Mutating a minibinder against a bacterial CBS domain protein

The target is a bacterial CBS domain-containing protein, modelled with this sequence: MKTIRDILAKKGPEVWVVGPDAPVLDALHYMAQKNVGALLVMKGDEVVGILSERDYARKVILKGRSSKDTPVKDIMTDRVLFVQPDIKVAEALALMTDKRIRHLPVLESGKPVGFVSIGDLVKAIIEDQKFVIEQLENYINIRW

The site consists of helices and nearby loops, and facing it is a 70-residue minibinder that starts as: SVREKLDRVVEIFEEVLYAFKDDEDLDIYLRLSYRRRDGREVLKVVVFANSPSGERAAVELLRRIKEALQ

This is the structural model for those sequences.
């Protein structure tokens, strides 16, 4: 059965990081550049949170300021669950479902070695077991 | 530039969020990405709307983005 280590081997080792004091707007640019929906938030070597597109959408208006003026730390998820690379994909997905989280940082020996989304895990399960999880989403693509 | 387009999209999105702030079930978010197409960089915008008020907000958002970015 696949582990998180196996997913990271295919996905690559990069963990995309932002500082807690960075403007949310800057983080949105970085997510767009890296084509990801979330960033790990680090202060030095310490993981202090996760910033996601969903955090941004849900929380930015509550701060009474724009993303330009709001630091990442004000809207990030600061209670972070970690897993080690040897956890099985099915176990990690069960944890994410139970805790209603969509992203898991991966630590090995106290260091971030990866960052996986619920989509990464679902894709891995589909490839191995032909298992399909459906979400209803509305898509509208805009190009200029 | 695509960076200017992202800034404008974010500005419009935040205005729409404010207009719908009293809808307690509002569930909408964006996926923004820079993509390459025909040798040029473009901004891809995907809107996820997961509630009735989110769907109404998404319609308004896309209308305003289209008007603003031509």
């Amino acid at each position: 059965m696949k582990t998180i280590r196996d997913i990271l081997a295919k996905k690559g080792p990069e963990v995309w990081v932002v500082g807690p004091d960075a403007p949310v707007l800057d983080a949105l640019h970085y997510m767009a550049q890296k084509n990801v929906g979330a960033l790990l938030v680090m202060k030095g070597d310490e993981v202090v949170g996760i910033l996601s597109e969903r955090d941004y959408a849900r929380k930015v208006i509550l701060k009474g300021r724009s993303s330009k003026d709001t630091p990442v730390k004000d809207i990030m998820t600061d209670r972070v669950l970690f897993v080690q690379p040897d956890i099985k994909v099915a176990e990690a997905l069960a944890l994410m479902t139970d805790k209603r989280i969509r992203h898991l940082p991966v630590l090995e020996s106290g260091k971030p070695v990866g960052f996986v989304s619920i989509g990464d895990l679902v894709k891995a399960i589909i490839e191995d077991q032909k298992f399909v999880i459906e979400q209803l989403e509305n898509y509208i693509n805009i190009r200029w | 530039s695509v960076r200017e387009k992202l800034d404008r999209v974010v500005e419009i999105f935040e205005e729409v969020l404010y207009a719908f702030k009293d809808d307690e079930d509002l569930d909408i978010y964006l996926r923004l990405s820079y993509r390459r197409r025909d040798g040029r960089e473009v901004l891809k915008v995907v809107v996820f709307a997961n509630s009735p008020s989110g769907e109404r907000a998404a319609v308004e958002l896309l209308r305003r983005i289209k008007e603003a970015l031509q």

The target offers nonpolar residues such as L25, L28 and A57 alongside polar ones such as H29, N35 and E53. All structures and changes in binding here are predicted, not measured. Each mutant is made from, and compared with, the best design so far, called the parent sequence. Mutated residues are always the binder's.

1. V10, in the first helix, rests against target L25 and L28, while L62 grazes target I140 and I142. Would V10M with L62Y disrupt binding? Result: Yes, predicted binding is severely disrupted. No reliable pose emerges, and either larger side chain could be causing crowding.

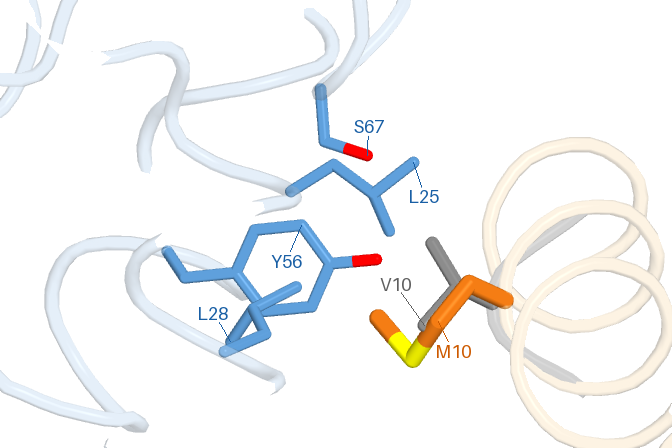
V10M overlaid on the parent's pose, with the old side chain gray, the new one orange and target L25, L28, Y56 and S67 blue. In every panel, a dashed line is a polar contact in that particular model; the text follows the consensus of the predictions, so the two can differ.

2. R3 lies against target H29, and D7 hydrogen-bonds to the same histidine. If we introduce R3M and D7N, should the binder improve? Result: No, expect a steep decline. The binder has no dependable placement once both charges are removed.

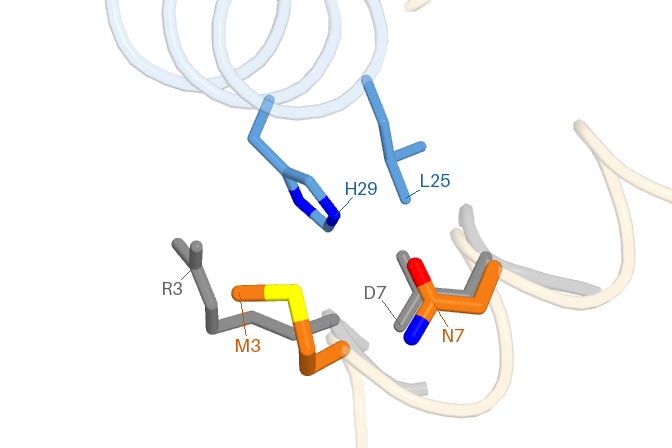
R3M and D7N overlaid on the parent's pose, near target L25 and H29.

3. Is R3M alone, which replaces the arginine against target H29, a poorer binder than the parent sequence? Result: Yes, it is predicted to be far poorer. The pose is uncertain even with D7 intact, suggesting that arginine's charge or reach matters.

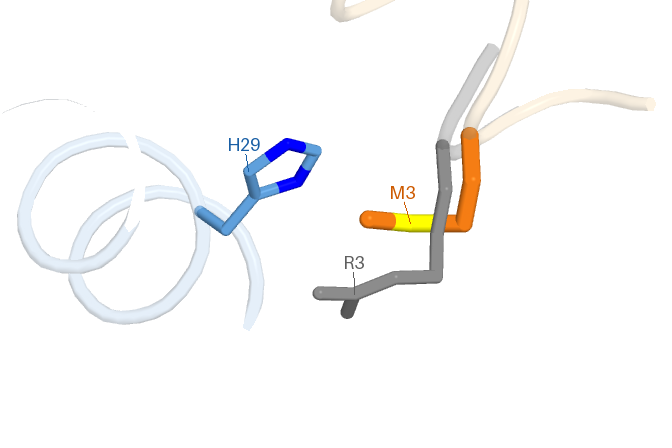
R3M overlaid on the parent's pose, beside target H29.

4. L6 touches target H29, while R36, on the first strand, has no lasting target contact. Would L6F with R36E disrupt binding? Result: No, modelled binding is enhanced, and this becomes the parent sequence. F6 spans target L28, H29 and A32, and R3 gains a salt bridge to target D26 and a hydrogen bond to H29. E36 makes no steady contact, but either mutation could be responsible.

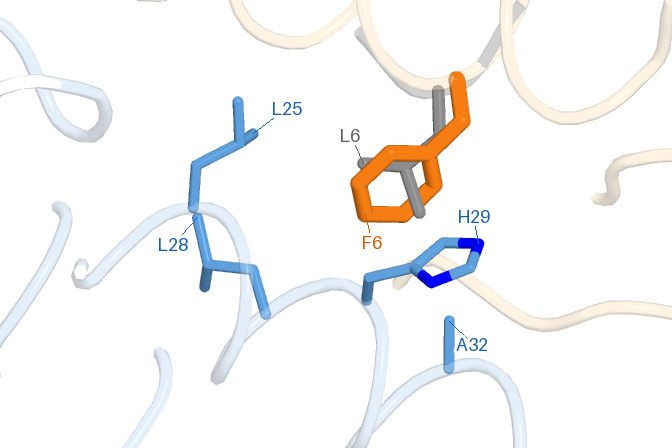
L6F among target L25, L28, H29 and A32.

5. R31 forms a salt bridge with target E53. Y34 hydrogen-bonds to target H29 and pairs backbone to backbone with target A32. Should we expect R31V and Y34P to help? Result: No, expect a large decline. No convincing complex forms, plausibly because valine cannot make the salt bridge and proline lacks a backbone NH for strand pairing.

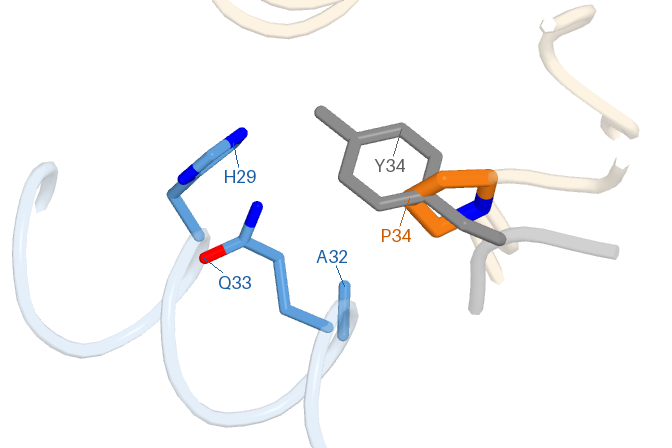
Y34P beside target H29, A32 and Q33.

6. F13 sits against target Y56 and A57, and Y34 against target H29, A32 and Q33. Is the F13D, Y34T mutant a poorer binder? Result: Yes, far poorer in the prediction. Its placement is unresolved. Putting a charge on a nonpolar patch may be costly, though the lost tyrosine could also contribute.

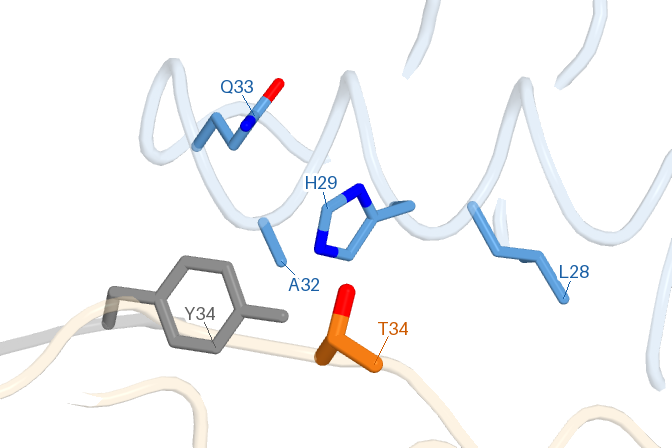
Y34T overlaid on the parent's pose, near target L28, H29, A32 and Q33.

7. E14 hydrogen-bonds to target Y56 and S67, and Y29 to target R54. Would E14I with Y29D disrupt binding? Result: Yes, computed binding is badly disrupted. No trustworthy pose remains. Isoleucine cannot replace glutamate's hydrogen bonds and aspartate lacks tyrosine's reach, so either may be at fault.

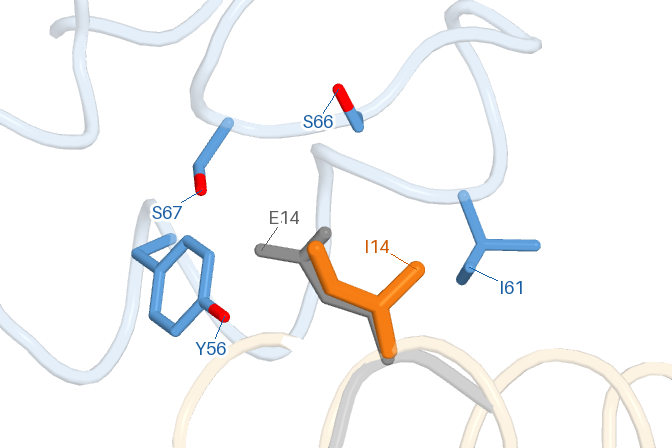
E14I overlaid on the parent's pose, near target Y56, I61, S66 and S67.

8. Binder S33 only brushes target A32 and N35. If we introduce S33Q, should the binder improve? Result: Yes, improvement is expected, and S33Q joins the parent sequence. The binder repositions and the glutamine hydrogen-bonds to target N35, probably helped by its greater length.

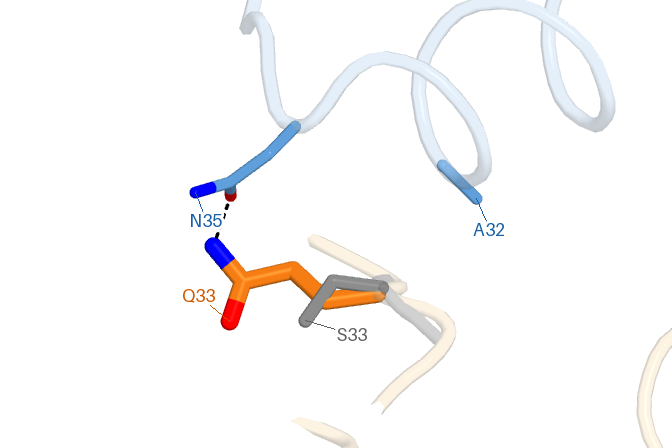
S33Q near target A32 and N35, with the old binder overlaid on the new pose.

9. Binder Q33 now bonds to target N35, and Y34 to target H29. Is the Q33S, Y34I mutant a poorer binder? Result: No, it is predicted to be about equivalent, and the parent sequence stays. In a shifted pose both bonds disappear, but I34 lies against target H29, A32 and Q33 and makes a backbone bond to A32. Isoleucine suits strands, which may offset the loss of glutamine.

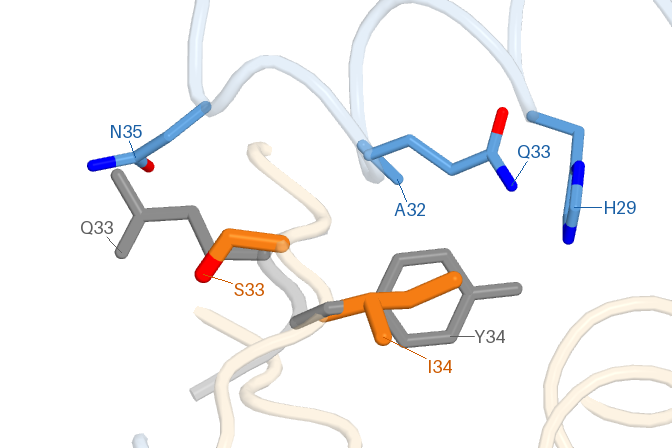
Y34I and Q33S beside target H29, A32, Q33 and N35.

10. L32 lightly contacts target A32 and E53, and L43, on the second strand, skims target Q135. Would L32R with L43T disrupt binding? Result: Yes, predicted binding falls sharply. The binder moves, T43 has no stable contact, and R32 takes over the salt bridge to target E53 from R31. The new arginine seems to replace an interaction without adding one.

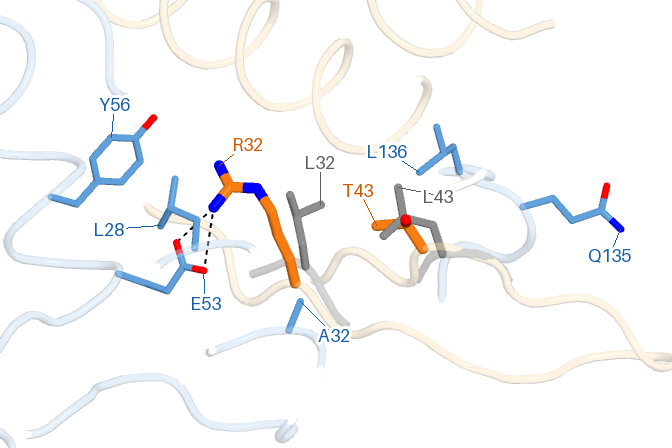
L32R and L43T with target residues including A32, E53 and Q135.

11. F13 covers target Y56 and A57, while R40 has no regular target partner. Should we expect F13W and R40M to improve the binder? Result: No, expect a large decline. W13 keeps Y56 but loses A57 as the pose changes, and M40 remains unengaged. Tryptophan may be too bulky, though its effect is not isolated.

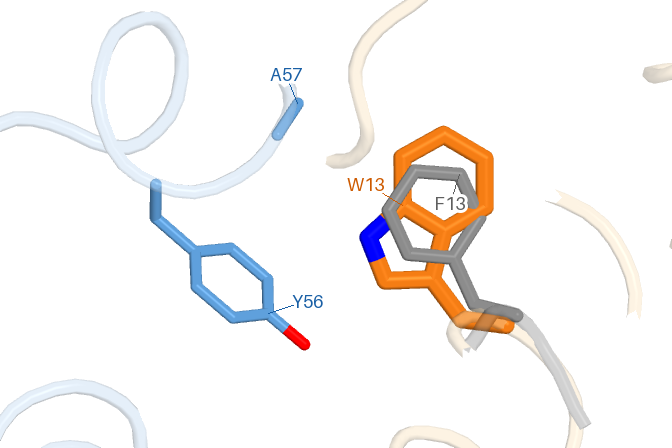
F13W beside target Y56 and A57.

12. R31 pairs with target E53 but lies near the like charge of target K130, which F48 grazes. Is the R31N, F48Q mutant a poorer binder? Result: Yes, much poorer as modelled. N31 hydrogen-bonds to E53, Q48 has no steady contact, and the displaced binder loses its bond to target N35. A neutral amide is probably a weak substitute for the charged arginine.

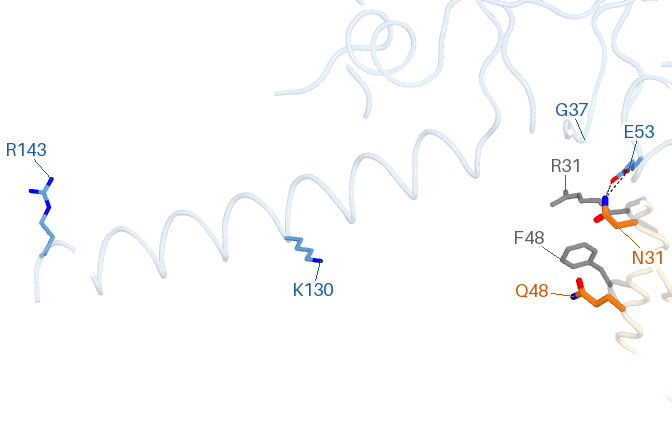
R31N and F48Q with target G37, E53, K130 and R143.

13. R3 leans on target H29, while K66, in the second helix, has no consistent target contact. Would R3T with K66T disrupt binding? Result: No, predicted binding looks undisturbed, and the parent sequence stays. T3 only skims H29 in an altered pose. The contacts do not explain why this is tolerated when R3M, in an earlier parent, is not.

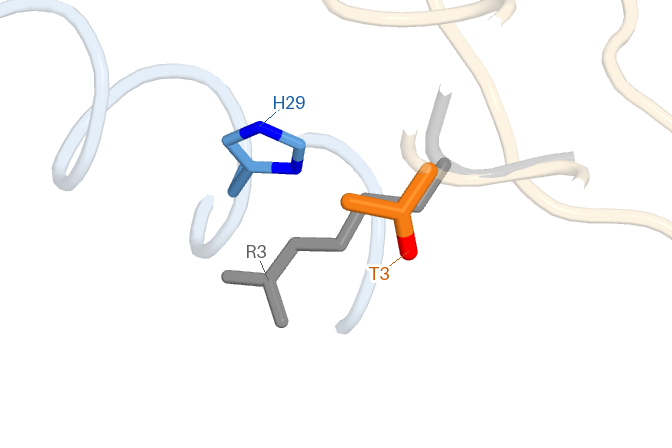
R3T beside target H29.

14. E14 hydrogen-bonds to target Y56 and to both side chain and backbone of target S67, while binder L62 now lacks a steady contact. If we introduce E14R and L62I, should the binder improve? Result: No, expect a decline. The pose adjusts, R14 rests on target V60 and S66 without those bonds, and I62 stays unengaged. This spot likely prefers a hydrogen-bond acceptor.

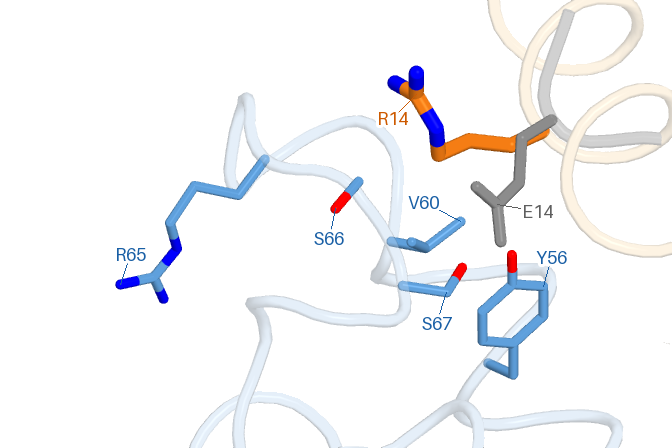
E14R near target Y56, V60, R65, S66 and S67.

15. L17 sits on target A57, which I28 just reaches. Is the L17Y, I28M mutant a poorer binder? Result: Yes, it is computed to be far poorer. Y17 spreads over target A57, I61 and L62, but M28 loses touch, V10 leaves target L28 and E14 loses its bond to target Y56. The larger ring may lever the helix out of position.

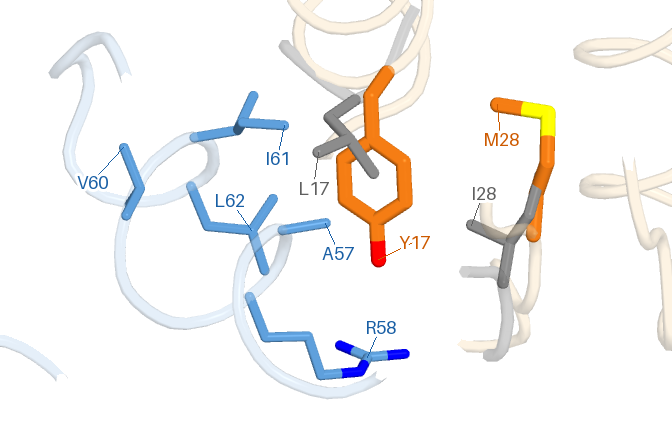
L17Y and I28M near target A57, R58, V60, I61 and L62.

16. F6 contacts target L28, H29 and A32, and binder Q33 bonds to target N35. Would F6L with Q33S disrupt binding? Result: No, predicted binding is enhanced, and both mutations enter the parent sequence. L6 touches only H29, while the binder resettles so that S33 bonds to N35. The smaller pair may seat better together, though the contacts alone do not explain the gain.

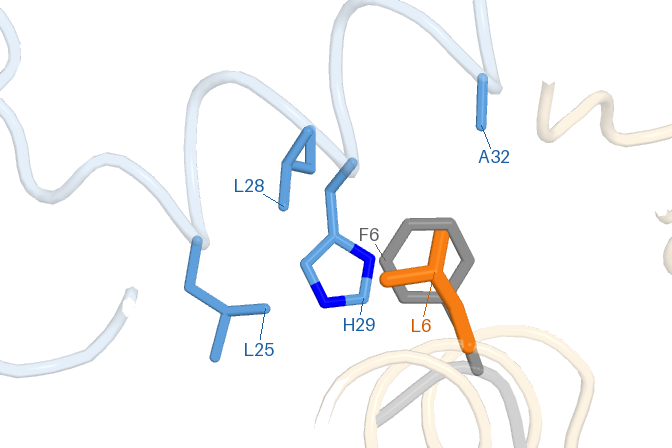
F6L among target L25, L28, H29 and A32.

17. R3 and L6 both press against target H29. Should we expect R3H and L6G to help? Result: No, expect a severe decline. The binder finds no reliable position. Histidine shortens one contact, while glycine removes the other and may loosen the helix.

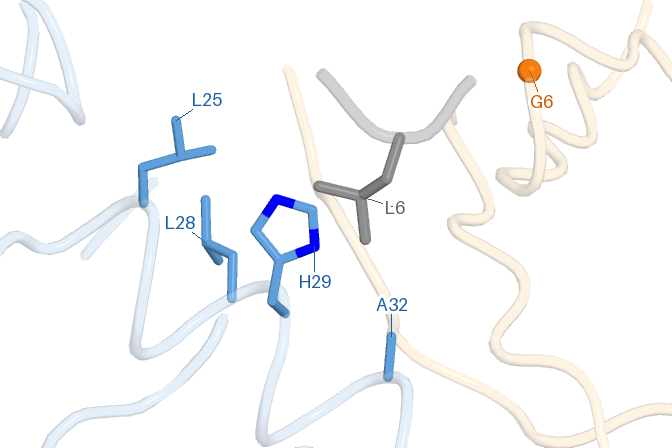
L6G overlaid on the parent's pose, near target L25, L28, H29 and A32.

18. R31 holds its salt bridge to target E53, and Y34 its hydrogen bond to target H29. Is the R31W, Y34M mutant a poorer binder? Result: Yes, it is predicted to be far poorer. W31 lies along target N35, V36 and G37, bonding to N35 in place of S33. M34 keeps the backbone pairing but not the H29 bond. Since mutant 9 manages without that bond, the lost salt bridge is the likelier cause.

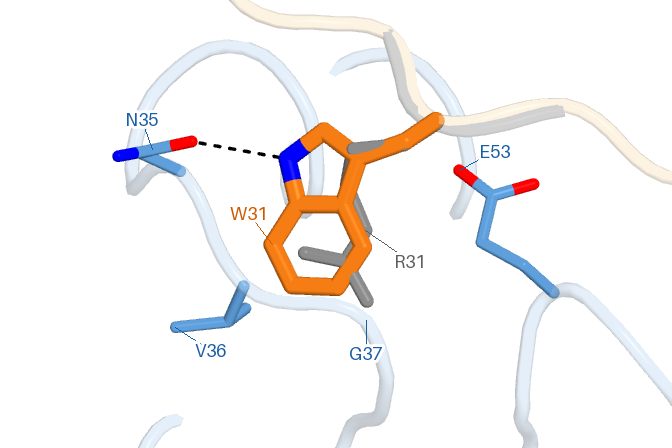
R31W near target N35, V36, G37 and E53.

The best design overall is mutant 16: SVREKLDRVVEIFEEVLYAFKDDEDLDIYLRLSYRERDGREVLKVVVFANSPSGERAAVELLRRIKEALQ

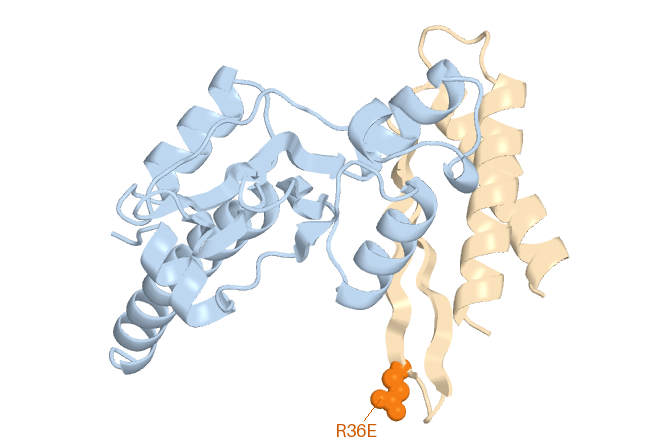
The final complex, with the target pale blue, the binder pale orange and its one changed side chain, E36, as orange spheres.

With positions 6 and 33 restored, this design differs from the start only by R36E, yet it is predicted to bind far better, with a confidently modelled interface. E36 has no steady target contact, so the reason is unclear, although longer-range electrostatics is one possibility.

So what does this target want? Along the binder's first helix, the predictions favor moderately sized nonpolar side chains: L6 on target H29, V10 on target L25 and L28, F13 on target Y56 and A57, and L17 on target I61. They also favor an acceptor, E14, facing target Y56 and S67. On the first strand they favor a positive R31 for target E53, a polar residue at 33 for target N35, a residue at 34 that can pair with the backbone of target A32, and glutamate over arginine at 36.

Most of this evidence comes from paired mutations, so individual assignments are tentative. The predictions disfavor extra bulk at binder positions 10, 13 and 17, a charge at 13, glycine at 6, proline at 34, and changes that separate R31 from target E53.